The target is Calycin, from leotiomyceta, possibly a single domain of the protein.

Target sequence: MAAPENITIDDLTGRWSMIQGVNWLSRKVLNVGSITMTIKQYIDEVGLTHLTIDSKSGSGLPGSTENRLLNNETRHATHPLFGKITGRTAWVNLNDLSSTWLANGWEQGTTRAILMTTEHLDIDGVTYQAGGFEQFNGEHRYIRHIEVLKGGEILKAKLVYDYLGPL

Starting minibinder sequence: MEDIVEKIVILLKAIFFPVYNINSADGSDASPEAPEIYRKALEKARRKLKRLARKFKRENGYLELEDFLEWMERN

All structures and binding effects described here are computed predictions, not measurements.

What does swapping the binder's valine 19 to proline do? The design ranks about the same, so the starting sequence remains the parent, the design on which the next trial builds. In the binder's loop, Val19 only grazes target Ser64, Thr65, Glu66 and Arg68. Proline rests against target Thr118, but binder Ile22 loses target Arg75 and Ala77, perhaps an even trade.

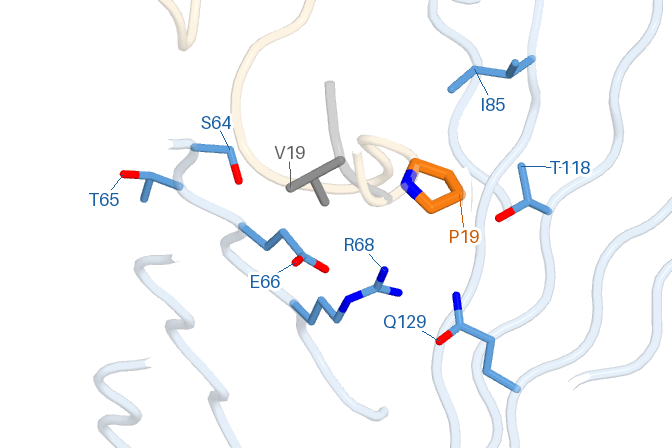
Valine 19 to proline near target Glu66 and Thr118, with the old side chain gray, the new one orange and target residues blue. Throughout, dashed lines are the polar contacts of just the one model drawn; only those that persist from model to model count as bonds in the text.

How does a charge in the binder's first helix, isoleucine 15 to lysine, fare? It is predicted to be tolerated, without gain, and is not kept. Ile15 lies among target Met18, Val22, Ile146 and Leu159, whereas lysine meets Asn23, Ala157 and Leu159. Its long hydrocarbon stem may substitute for the lost nonpolar surface.

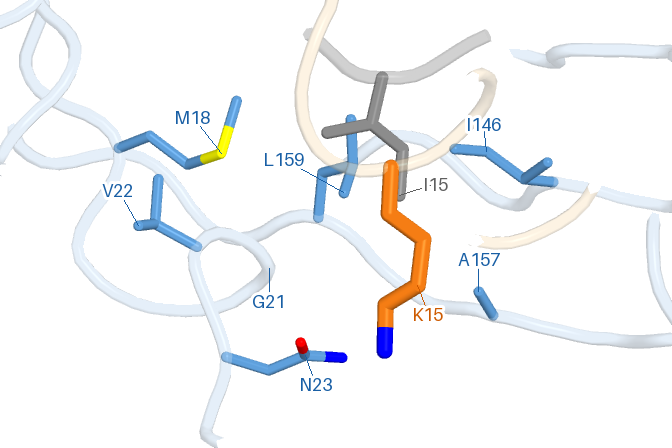
Isoleucine 15 to lysine, with target Met18, Val22, Asn23 and Leu159.

What follows from changing asparagine 21 to glycine in the binder's loop? The modelled interaction hardly moves, and the parent stays. Asn21 only brushes target Glu66 and Asn67, and glycine is similarly loose beside Glu66 and His79, so there is probably little to lose.

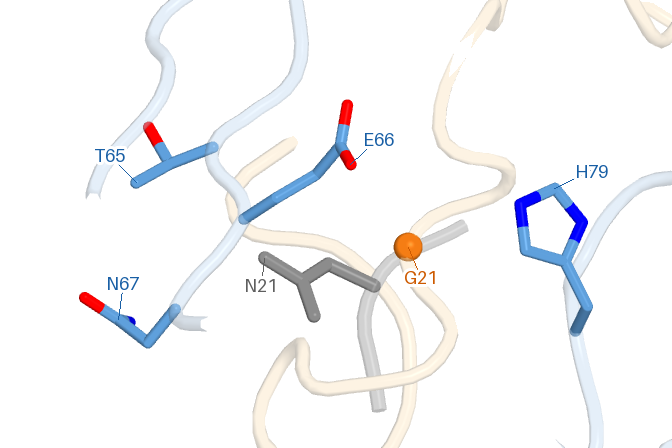
Asparagine 21 to glycine, with target Glu66, Asn67 and His79.

And asparagine 21 to alanine? This too ranks level with the parent and is set aside. Alanine forms a backbone hydrogen bond with target Thr65, while binder Ile22 loses target Ala77. Both swaps suggest that the asparagine side chain matters little in this parent.

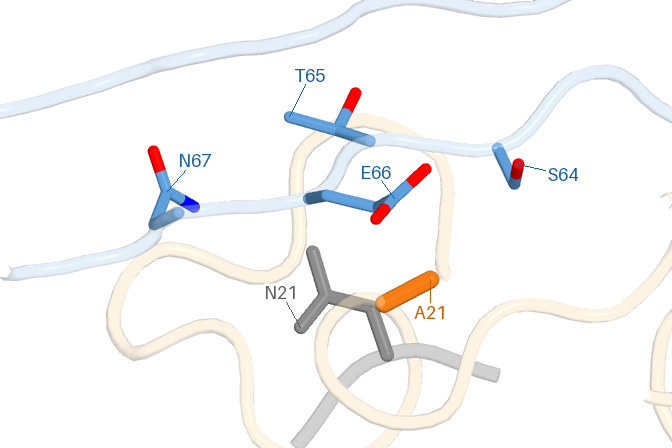
Asparagine 21 to alanine, with target Thr65, Glu66 and Asn67.

What happens when the binder takes aspartate 3 to histidine together with asparagine 23 to glutamine? The predicted effect is neutral, and neither is kept. In the first helix, histidine removes a negative charge near target Glu153. In the loop, glutamine gives up a hydrogen bond to the backbone of target Asn67. Relief and loss may cancel.

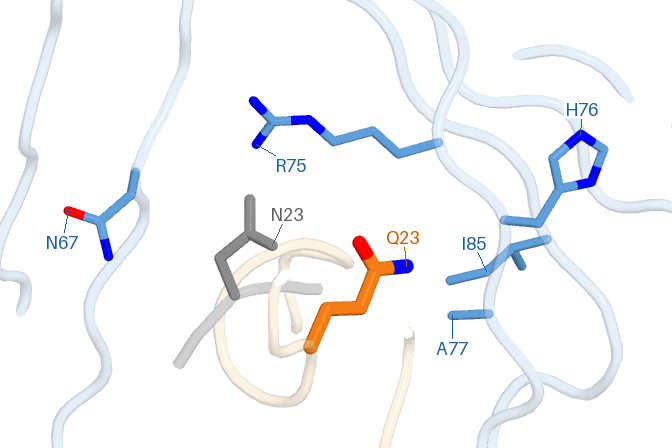
Asparagine 23 to glutamine, with target Asn67 and Arg75.

How does the binder respond to phenylalanine 16 to asparagine with leucine 65 to phenylalanine? The calculation has no preference, so the parent stands. Phe16, ending the first helix, touches target Met18, Val22, Ser26, Leu30 and Ile35. Asparagine keeps Ile35 and hydrogen-bonds to Ser26, possibly offsetting the lost packing. In the third helix, either residue 65 leans on target Leu155.

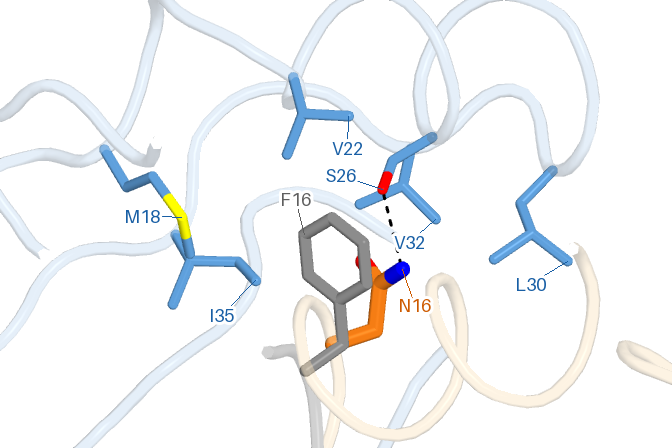
Phenylalanine 16 to asparagine, with target Met18, Ser26 and Ile35.

What comes of aspartate 29 to glutamate plus alanine 41 to leucine in the binder? Its rank is essentially unchanged, and both are dropped. Loop residue 29 loses a faint touch with target Gly63. In the second helix, the larger Leu41 settles on target Leu61, but binder Ala45 loses target Val29, so packing seems merely redistributed.

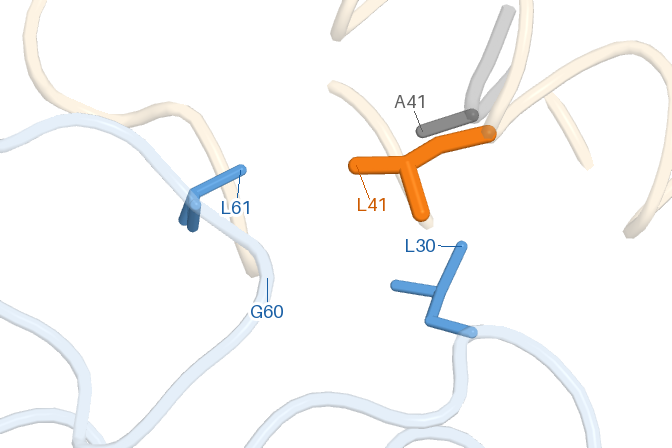
Alanine 41 to leucine, with target Leu30 and Leu61.

What if the binder instead pairs proline 18 to asparagine with alanine 41 to methionine? The pair is predicted to be tolerated but does not displace the parent. Loop residue 18 exchanges packing against target Glu66 for a hydrogen bond to Arg144, and methionine reaches target Leu30 and Leu61. The contacts do not explain why this brings no gain.

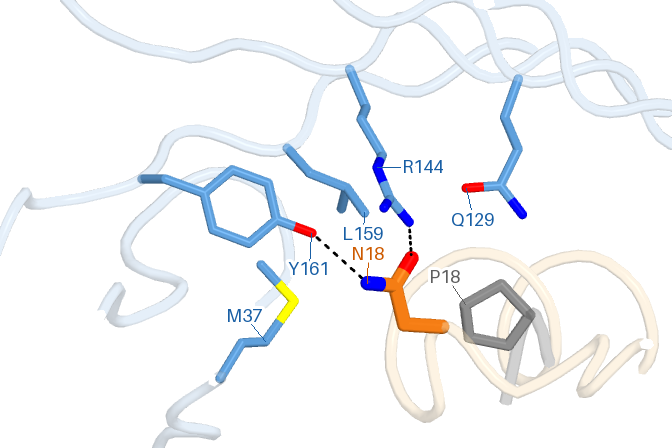
Proline 18 to asparagine near target Gln129 and Arg144, with the old binder laid onto the new pose.

Where does phenylalanine 16 to leucine leave the binder? It ranks higher and becomes the parent. Leucine retains only target Leu30 from the ring's broad patch, yet further along the helix, binder Asp3, Glu6 and Lys7 gain a salt bridge, packing and a hydrogen bond, respectively, with target Lys150. A smaller residue that is still nonpolar may seat the helix better, which would fit the lack of gain in the paired asparagine trial.

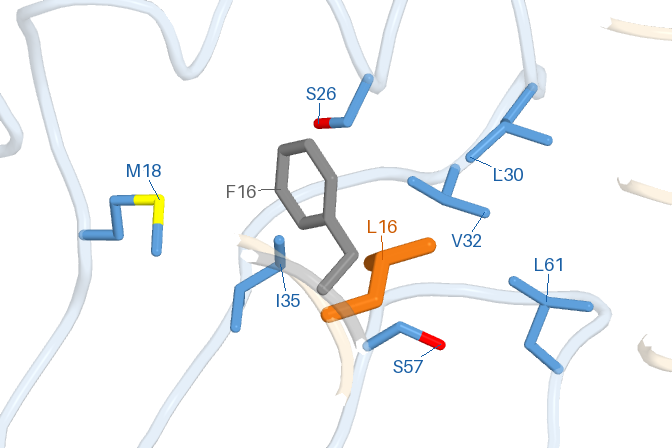
Phenylalanine 16 to leucine, with target Met18, Leu30 and Ile35.

What is the effect of lysine 7 to alanine in the binder's first helix? The modelled interaction gets much stronger, and the swap is carried forward. Lys7 has a salt bridge with target Glu153 and a hydrogen bond to the backbone of Lys150, while alanine just skims Val148, Lys150 and Leu155. Binder Ile4 now lies against target Glu153, binder Phe17 reaches target Leu81, and binder Arg39 hydrogen-bonds to target Pro80. A long, positive side chain beside target Lys150 may cost more than its salt bridge returns.

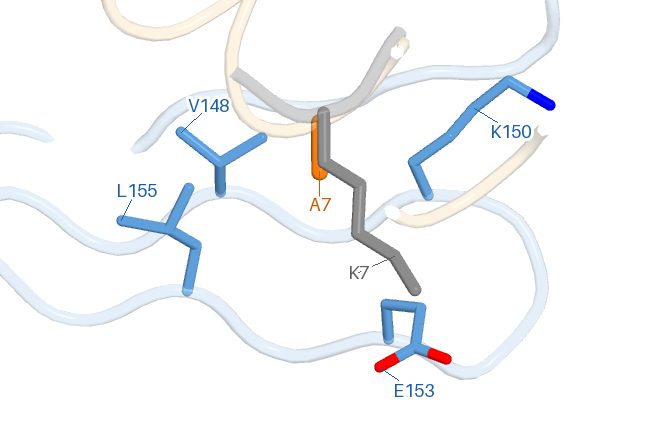
Lysine 7 to alanine, with target Val148, Lys150, Glu153 and Leu155.

Does alanine 25 to proline in the binder's loop alter the prediction? Not appreciably, and the parent is retained. Neither residue holds a steady contact with the target, and any stiffening from the proline ring appears unimportant here.

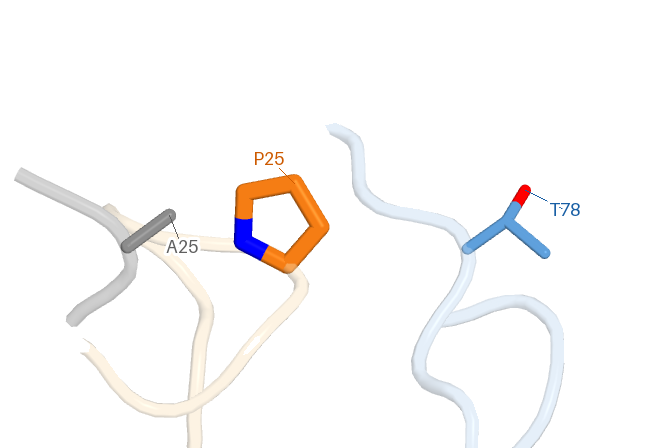
Alanine 25 to proline near target Thr78, with the old binder laid onto the new pose.

How about phenylalanine 17 to leucine, at the start of that loop? The variant ranks alongside the parent and goes no further. The ring touches target Ser64, Leu81 and Phe82, whereas leucine keeps only Phe82. An aromatic side chain thus seems dispensable.

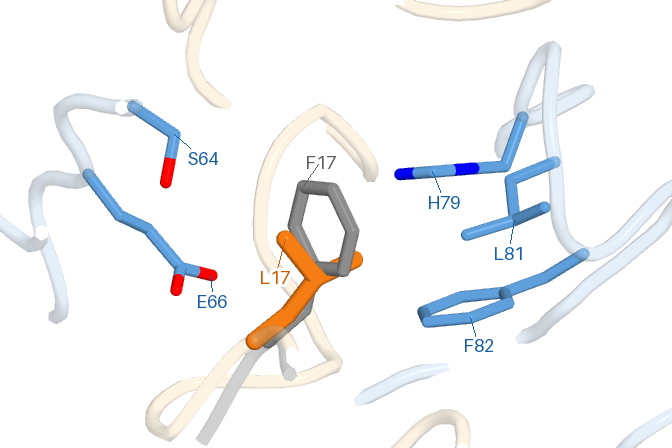
Phenylalanine 17 to leucine, with target Ser64, Leu81 and Phe82.

What do arginine 39 to alanine and leucine 65 to isoleucine do to the binder? Predicted binding holds steady, and neither is adopted. Alanine in the second helix cannot make arginine's hydrogen bond to the backbone of target Pro80, suggesting that the bond is not essential. Isoleucine preserves the nonpolar contact with target Leu155.

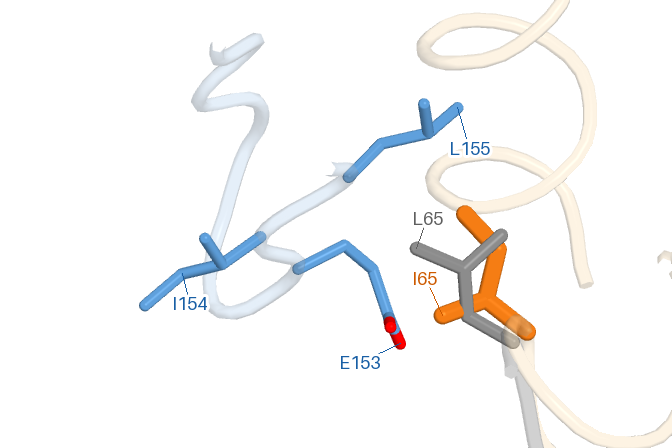
Leucine 65 to isoleucine, with target Glu153, Ile154 and Leu155.

How do proline 35 to isoleucine and tyrosine 38 to lysine fare in the binder's second helix? The calculation favors the pair, and both enter the parent. Isoleucine extends proline's contact with target Pro80 to Leu81. Lysine keeps tyrosine's packing against target Pro62 and Leu81, gives up Leu61, and replaces a hydrogen bond to the Pro62 backbone with bonds to the Gly63 backbone and Ser64. A nonpolar stem with a polar tip plausibly suits this mixed surface, but the pose also shifts, and neither swap can be credited alone.

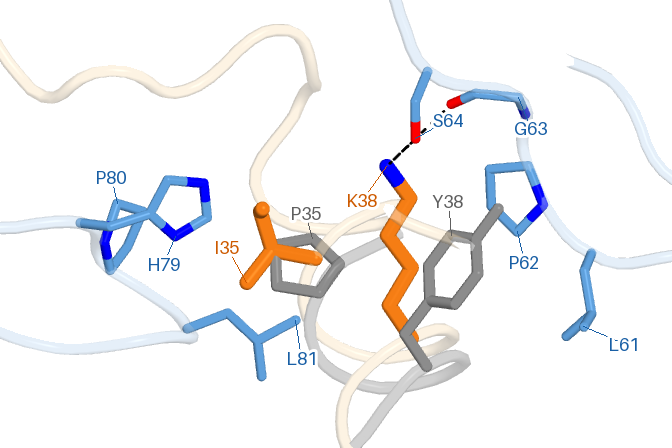
Proline 35 to isoleucine and tyrosine 38 to lysine, with target Pro62, Gly63, Ser64, Pro80 and Leu81.

What results from serine 24 to threonine with arginine 39 to glutamate in the binder? The predicted effect is negligible, leaving the parent in place. Loop residue 24 keeps its hydrogen bond to target Arg75, which runs through backbone. Glutamate loses the bond to target Pro80 but still rests on Leu81, so the charge here seems to matter little.

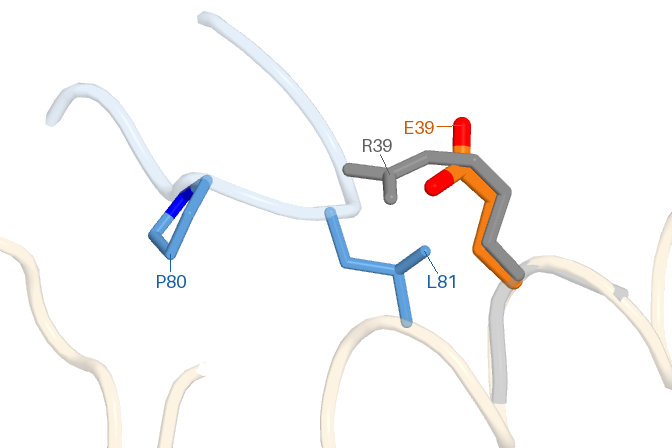
Arginine 39 to glutamate, with target Pro80 and Leu81.

How does a binder with leucine 11 to alanine and leucine 69 to methionine rank? About level with the parent, which stays. In the first helix, Leu11 touches target Val22, Ile146, Leu155 and Ala157, and alanine retains only Leu155. In the third, methionine closes on target Trp24 and Leu155, which Leu69 scarcely reaches. One swap may compensate for the other.

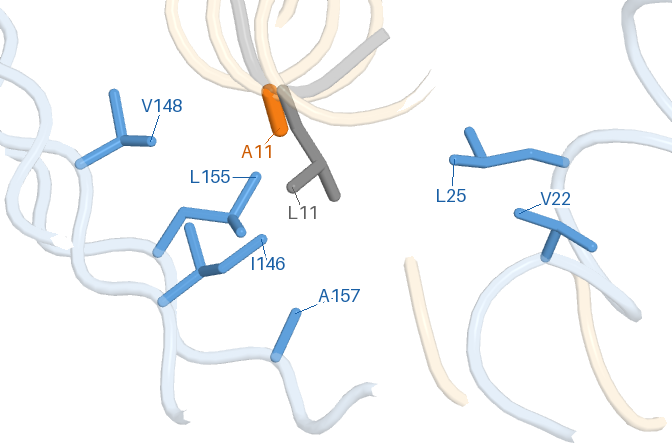
Leucine 11 to alanine, with target Val22, Ile146, Leu155 and Ala157.

What about lysine 44 to glutamine alongside leucine 69 to isoleucine in the binder? The modelled interaction is about as strong as before, and both are left behind. Lys44, in the second helix, has no stable target partner, and glutamine only grazes target Leu30. Isoleucine engages target Trp24 and Leu155, but as with methionine, binder Ala45 loses target Val29, possibly offsetting the added packing.

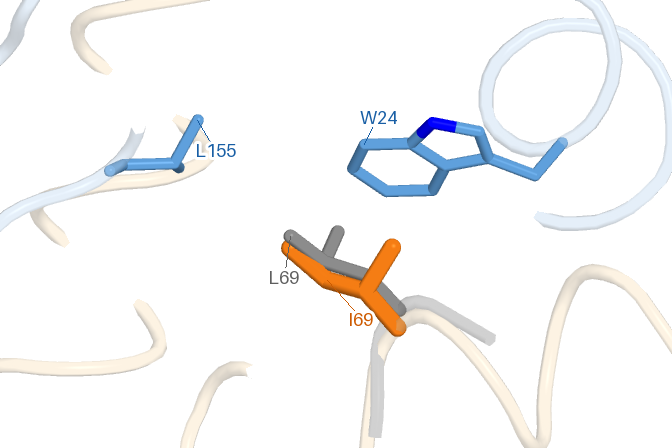
Leucine 69 to isoleucine, with target Trp24 and Leu155.

What does shortening isoleucine 10 to valine in the binder's first helix do? It is predicted to be tolerated, with no advantage, and is not kept. Valine holds target His120 and Val148 but lets go of Ile123 and Lys150, suggesting that the extra reach contributes little.

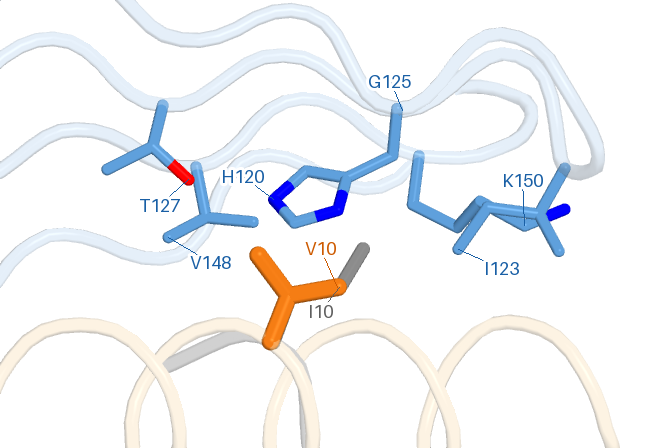
Isoleucine 10 to valine, with target His120, Ile123, Val148 and Lys150.

The best design ranks far higher than the start and has a confidently predicted interface. It carries lysine 7 to alanine, phenylalanine 16 to leucine, proline 35 to isoleucine and tyrosine 38 to lysine.

Final sequence: MEDIVEAIVILLKAILFPVYNINSADGSDASPEAIEIKRKALEKARRKLKRLARKFKRENGYLELEDFLEWMERN

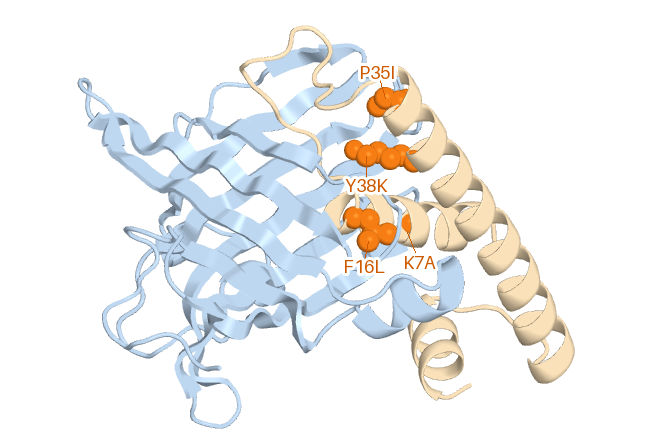
The whole final complex, with the target pale blue, the binder pale orange and side chains that differ from the start as orange spheres.

The predictions favor a binder whose first helix presents a nonpolar face, at positions 8, 10, 11, 12, 15 and 16, to the target surface around Val22, Leu25, Ile35, Val148 and Leu155. The clearest preferences are a small alanine at binder position 7 and a medium-sized leucine at 16. In the second helix, they favor nonpolar Ile35 together with hydrogen-bonding Lys38, facing target Pro62 to Ser64, Pro80 and Leu81. The binder's loop adds hydrogen bonds to target Asn67 and Arg75, largely through backbone, and accepts varied side chains, while binder Leu65 and Met72 provide nonpolar cover for target Leu155 and Trp24.

No trial ranks clearly below its parent, so the choices to avoid are inferred from those that are outranked: lysine at binder position 7, phenylalanine at 16, and Pro35 combined with Tyr38. Added bulk at 41 or 69 brings no predicted gain in the pairs tried, even though it creates new contacts.